The target was ribonuclease VapC, from bacteria.

Target sequence: MKYVLDTNACIRILKGDAPSMLRKIVCVSTDNVIIPAIVRFELYYGAYKRSRSAETLNKLNDFLETFEHADMDSRVGEIAGKLRADLERKGQPVGPYDLLIGATAISLGCILITHNKREFSRIDNLVVEDWEE

Starting minibinder: METLAEAIEKLRQQDTPAARQAVAFGREYLADPGMSGLSDSELARQLRHLVDIQSSGEFDDFDA

Computed backbone of the complex, before any changes:
């Protein structure tokens, strides 16, 4: 079984202030954990907007290389487009970056790891788990 | 190849919250190795790697 991390889950791991995250990551192995390109984009934005130090970027790159990466392909685009239209019709919009993260998890058949189950539960066919409990 | 017991000893000598959490988990694994599918040395490697990132201080106030 493989797992996709959302951006906030990555931040919790980076900070090291969620003991349950460390346990879960190592129990499933880092080889079975995937970071989507959209999450990678958000983490780099966080690094560049604050620090710009070479050491911060080096450590972020070490973190990103720990896990498997998933690029956004045309199938993720199609899934996300349908989900956005469906959610707008229901009056339950989801943020565009969260939508793309969820679409990536659906495309890969992975479980999404998020502390924001309320928002992501609006997305049909997305299996979510909260490793922060 | 570093064993988990060796990694725990090195982590125990660090004085960071991340290292203390990793020591606690590593000791739990030694008491019940079936809790993870990883080998002793793979667990040691992954714990040391993640703790190094967490203990760097580079992300203490990080937000994206």
């Amino acid at each position: 079984m493989k797992y996709v991390l959302d951006t906030n889950a990555c931040i919790r791991i980076l900070k090291g202030d969620a003991p349950s995250m460390l346990r879960k990551i190592v129990c499933v192995s880092t080889d079975n954990v995937i970071i989507p390109a959209i999450v990678r984009f958000e983490l780099y934005y966080g690094a560049y907007k604050r620090s710009r130090s070479a050491e911060t970027l080096n450590k972020l790159n070490d973190f990103l290389e720990t896990f498997e990466h998933a690029d956004m392909d045309s199938r993720v685009g199609e899934i996300a487009g349908k989900l956005r239209a469906d959610l707008e019709r229901k009056g339950q919009p989801v943020g565009p970056y969260d939508l793309l993260i969820g679409a990536t998890a659906i495309s890969l058949g992975c479980i999404l790891i998020t502390h924001n189950k309320r928002e992501f539960s609006r997305i049909d066919n997305l299996v979510v788990e909260d490793w922060e409990e | 190849m570093e064993t988990l017991a060796e990694a725990i000893e090195k982590l125990r000598q660090q004085d960071t919250p991340a290292a203390r959490q990793a020591v606690a988990f590593g000791r739990e694994y030694l008491a019940d190795p079936g809790m993870s599918g990883l080998s002793d040395s793979e667990l040691a490697r992954q714990l040391r790697h993640l703790v190094d990132i967490q203990s760097s201080g580079e992300f203490d106030d990080f937000d994206a």

Every structure and outcome here was computed, so the verdicts are predictions, not measured affinities.

The first candidate put M35L into the starting design and was predicted to preserve binding. This loop methionine had only grazed the target's R23 and C27, and leucine still brushed C27. Nearby, the binder's L38 lost contact with target V26 at no apparent cost. The starting design remained the current lead.

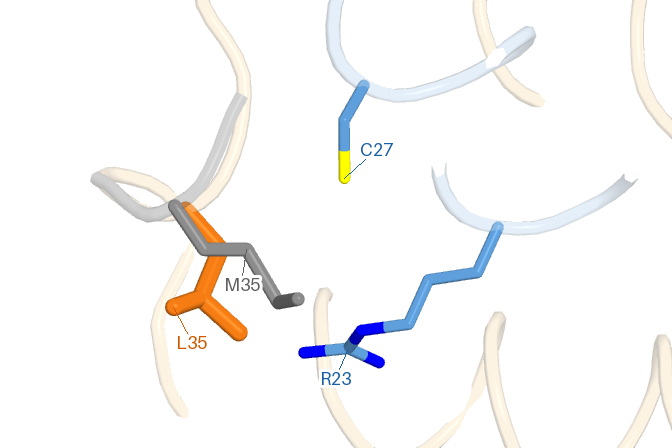
M35L beside target R23 and C27, with the old side chain in gray, the new one in orange and target residues in blue. Throughout, dashed lines are the polar contacts of just the one model drawn; the text counts only contacts that most of the models share.

Q21L with M35H probably made little difference to predicted binding. In helix 2, leucine kept the glutamine's contact with target P19 and also reached D17, while the loop histidine found no steady partner. The binder's L38 and L50 came away from target V26 and L22, respectively. Neither mutation was kept.

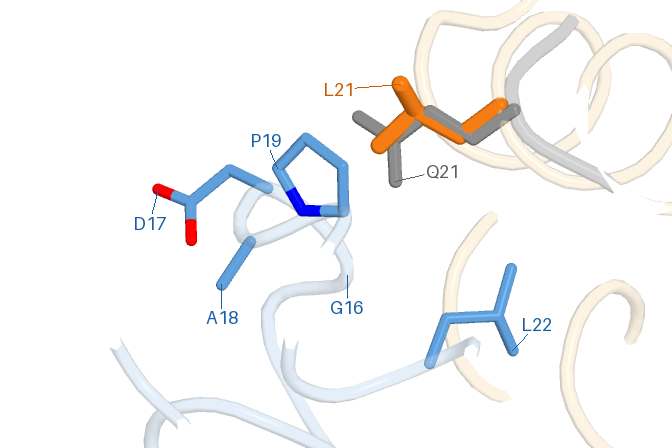
Q21L with target G16, D17, A18, P19 and L22.

D61N, in the binder's C-terminal loop, gave about the same modelled binding as the current lead and was not adopted. Aspartate had formed a salt bridge with target R50, whereas neutral asparagine met that arginine through a backbone hydrogen bond. The negative charge therefore seemed dispensable.

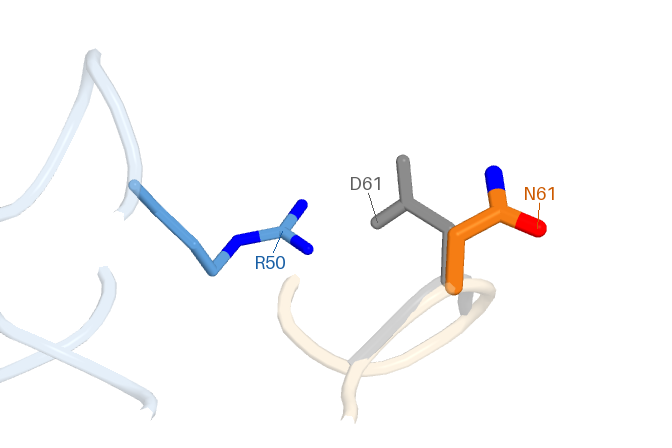
D61N next to target R50.

Built into helix 3, L50R loosened predicted binding sharply. Leucine had rested against target L22. Arginine instead hydrogen-bonded to that residue's backbone and leaned on I25. Contacts appeared elsewhere, but the binder's Q46 lost its hydrogen bonds to target S29 and T30. A long, charged side chain was probably a poor match for this greasy patch.

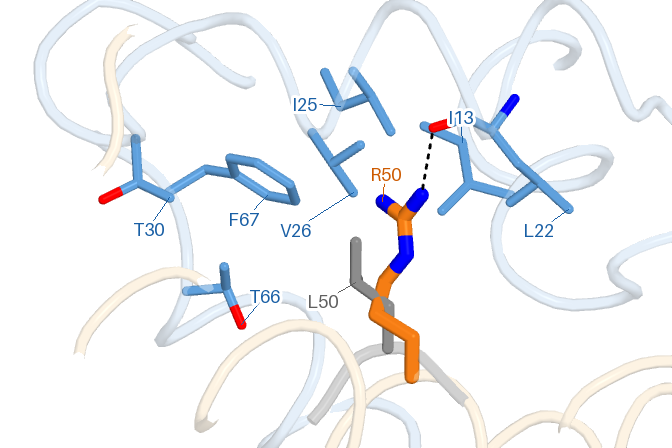
L50R among target residues including L22, I25, V26 and T30.

E28Q, in helix 2, was expected to leave binding about the same. Glutamate's salt bridge with target R23 dwindled to a glancing contact, and the binder's F59 lost touch with target T56. Salt bridges exposed to water often contribute little, which may have been the case here. The lead kept its glutamate.

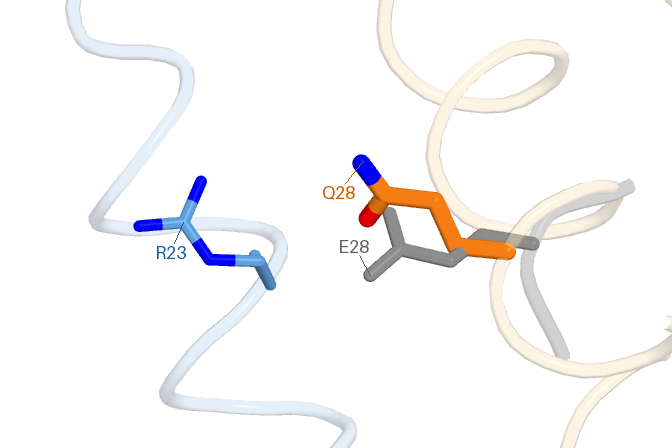
E28Q next to target R23.

Compared with the current lead, F62M produced looser binding in the model. From the C-terminal loop, phenylalanine had nestled among target I11, L14, L43, G46 and A47, with a backbone hydrogen bond to K15. Methionine retained only I11, G46 and A47. Although also hydrophobic, its thin, flexible chain apparently filled the site less well than a broad ring.

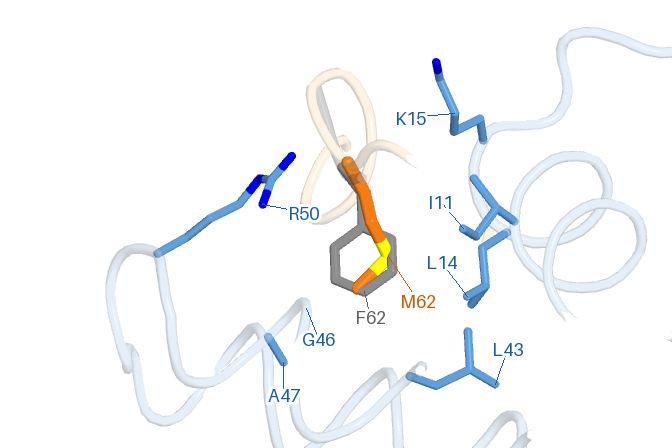
F62M with target I11, L14, K15, L43, G46, A47 and R50.

Introducing I53M into helix 3 greatly weakened predicted binding. Isoleucine had sat against target D62 and F63, and methionine held on to F63 alone. The binder's L38 also left target V26, and its Q46 lost hydrogen bonds to target S29 and the T30 backbone. The compact, branched isoleucine may have helped seat the whole helix.

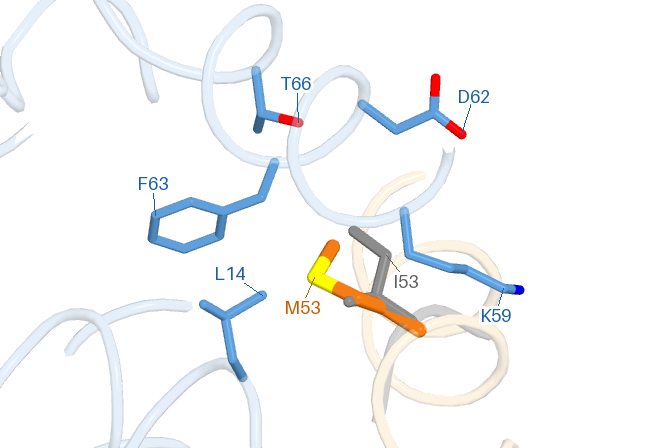
I53M with target L14, K59, D62, F63 and T66.

I53A together with F62W was predicted to impair binding severely. The original isoleucine had touched target D62 and F63, and the phenylalanine had occupied the site around target I11 and L43. The mutant could not be placed reliably on the target, so there were no new contacts to interpret. Alanine may have left a gap and tryptophan may have been too bulky, but neither was tested alone.

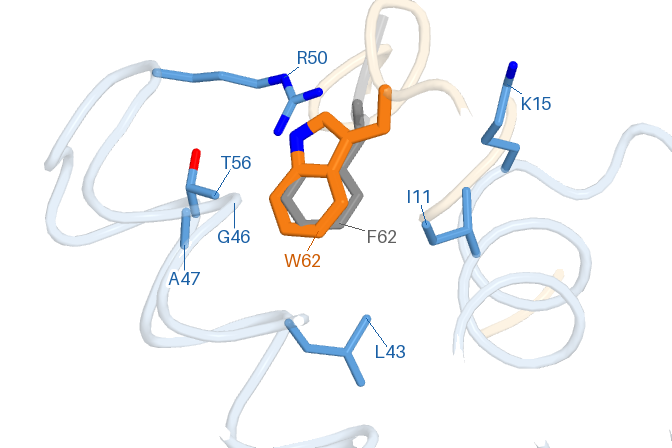
F62W with target residues including I11, L43, G46 and A47.

D61P gave weaker computed binding than the current lead. Proline exchanged the salt bridge to target R50 for a contact with G46. Farther away, the binder's L47 lost target L22, and its D52 and S56 both lost target K59. Since asparagine had been tolerated here, proline's constraint on the backbone was a likelier cause than the missing charge.

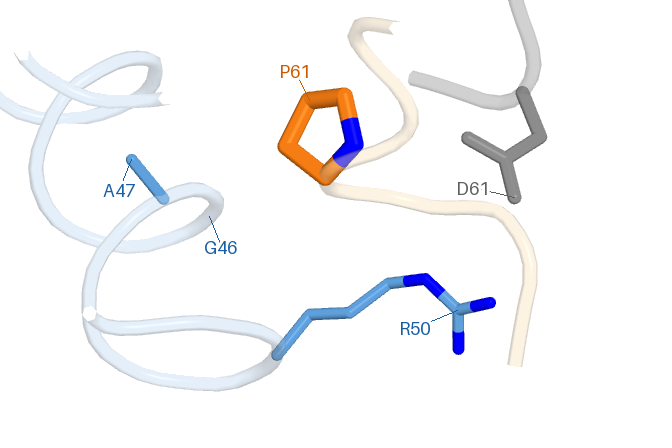
D61P near target G46, A47 and R50, with the old binder laid onto the new pose.

Engineered into helix 2, Q21R tightened predicted binding. Glutamine had simply lain against target P19, while arginine hydrogen-bonded to the backbone of G16. Its reach and hydrogen-bond donors could explain why it helped when the earlier leucine-bearing candidate had not. The binder's S36, Q46 and H49 also gained contacts with target C27, V26 and D62, respectively, although Q46 gave up its bonds to target S29 and T30. This candidate became the current lead.

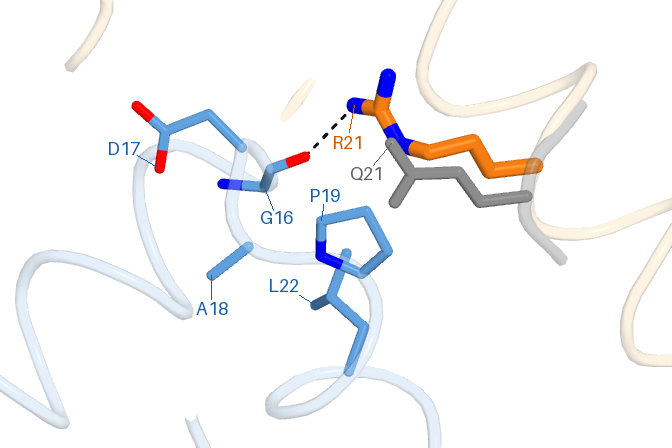
Q21R with target G16, D17, A18, P19 and L22.

L43R combined with F59M was expected to hurt binding badly. In helix 3, leucine's contact with target V26 gave way to an arginine contact with C27. In the C-terminal loop, methionine kept the phenylalanine's contacts with target L14, T56 and K59 but missed L60. Both mutations gave up hydrophobic contact, so either or both could have been responsible.

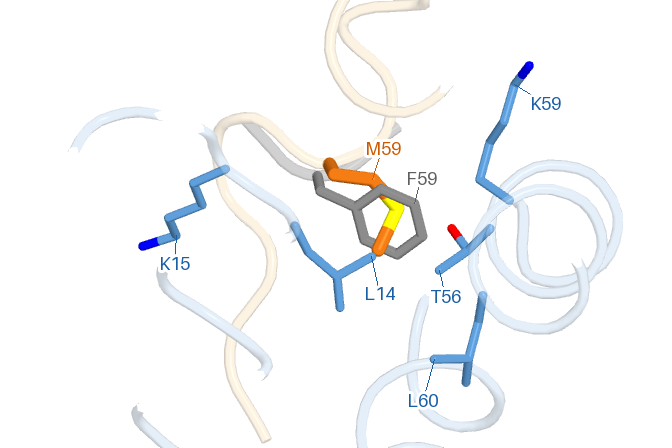
F59M with target L14, K15, T56, K59 and L60.

Set against the current lead, L38D produced far looser modelled binding. This leucine, in the loop before helix 3, had lain across target V26, V28 and S29, whereas aspartate made no lasting contact. A charged carboxylate is costly to pull out of water, and the valines presumably offered nothing in return.

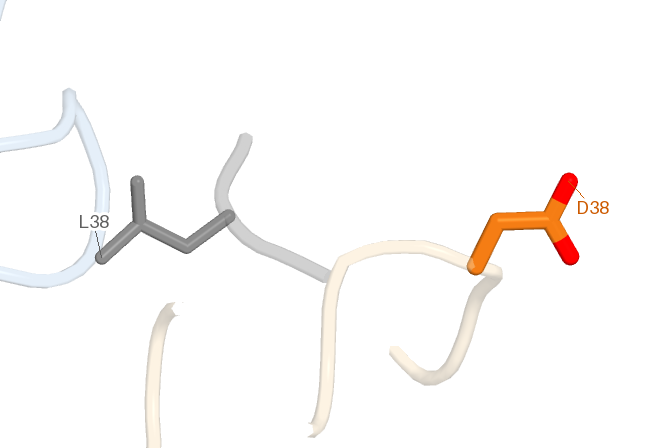
L38D, with the old binder laid onto the new pose.

Placed in the same loop, G37E strengthened predicted binding. Glycine's backbone had hydrogen-bonded to the backbone of target C27. Glutamate preserved that bond, added contact with V28 and S29, and hydrogen-bonded to the S29 backbone. Having a side chain here seemed to extend the interface enough to outweigh a lost contact between the binder's Q46 and target V26. G37E joined Q21R in the current lead.

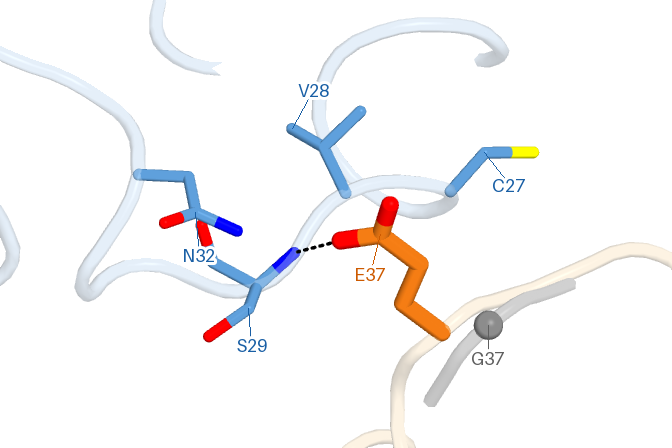
G37E with target C27, V28, S29 and N32.

D60P, in the C-terminal loop, was predicted to damage binding heavily. Aspartate had only skimmed target K15, and proline settled against R50. Elsewhere, the binder's D52 lost its salt bridge to target K59, and its S36 and L38 lost contacts with target V26. As at binder position 61, proline may have forced the loop into a shape that shifted the rest of the binder.

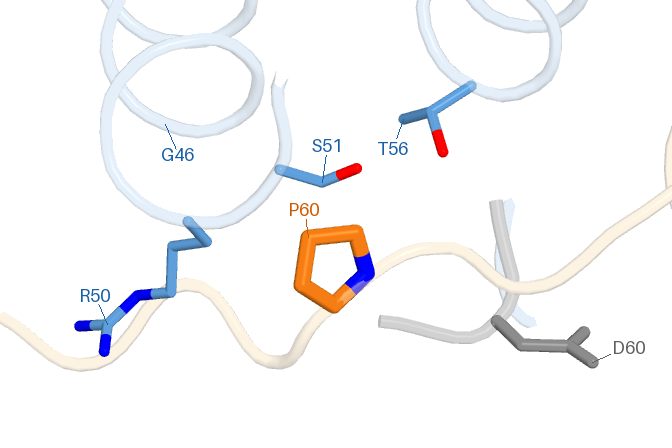
D60P near target G46, R50, S51 and T56, with the old binder laid onto the new pose.

Q46H and H49T, both in helix 3, together gave tighter computed binding than the current lead. By then, Q46 made only faint contacts. Histidine in its place hydrogen-bonded to the backbone of target I25 and fitted against V26, T30 and F67, a plausible home for a flat ring with a polar edge. H49 had lacked a steady partner, and threonine lightly touched target D62 and T66. The binder's I53 also reached target L14, and its D63 gained a backbone hydrogen bond to target K49. The contacts could not settle how the two mutations shared the credit, and both were carried forward.

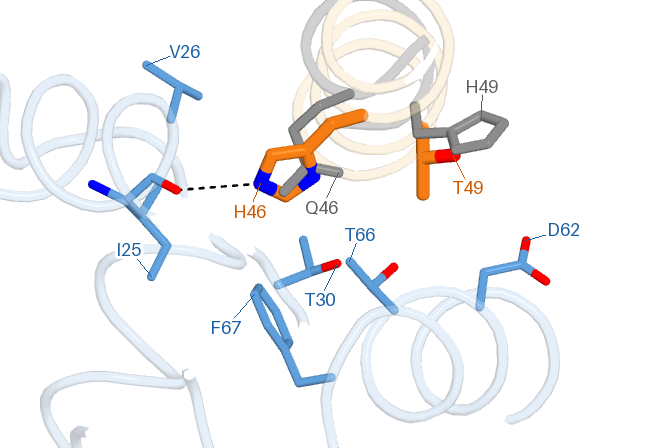
Q46H and H49T with target I25, V26, T30, D62, T66 and F67.

Added to that lead, S56L loosened predicted binding by a wide margin. The small serine in helix 3 had tucked against target K59, but leucine found no stable contact. In the distant loop, the binder's E37 lost its backbone bond to target C27 and its contact with V28. The larger side chain may have lacked room, nudging the binder out of position. The mutation was dropped.

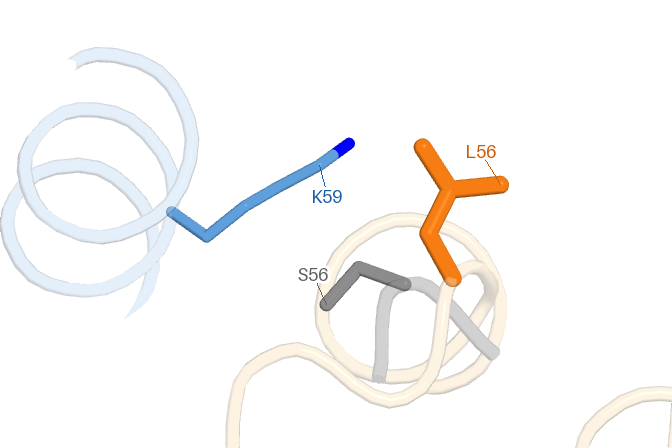
S56L with target K59.

The best design overall carried Q21R, G37E, Q46H and H49T. It was predicted to bind far better than the starting design, and its interface was modelled with confidence.

Final sequence: METLAEAIEKLRQQDTPAARRAVAFGREYLADPGMSELSDSELARHLRTLVDIQSSGEFDDFDA

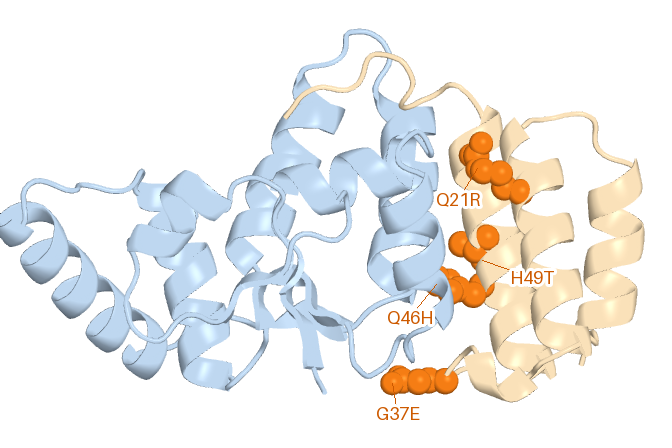
The final complex, with the target in pale blue, the binder in pale orange and side chains that differ from the start as orange spheres.

For this target, the predictions favored a binder with well-fitted hydrophobic anchors. The binder's F62 sat among target I11, L43, G46 and A47, and its I53 lay against target L14, D62 and F63. Even methionine was an inadequate substitute at either position. Leucine was strongly preferred to aspartate at binder position 38 and to arginine at 50, although L50 was not among the final design's main contacts. The binder's F59 covered the target surface around L14 and L60, but it was only ever changed alongside L43, so its own importance remained uncertain.

Around those anchors, the predictions favored residues that hydrogen-bonded to the target's backbone: arginine at binder position 21 for target G16, glutamate at 37 for target S29, and histidine at 46, tested with threonine at 49, for target I25. By contrast, the binder's M35 and the charges on its E28 and D61 seemed to matter little. The changes to avoid were charges in place of the interface leucines, a bulky leucine in place of the small S56, and proline at position 60 or 61 of the binder's C-terminal loop.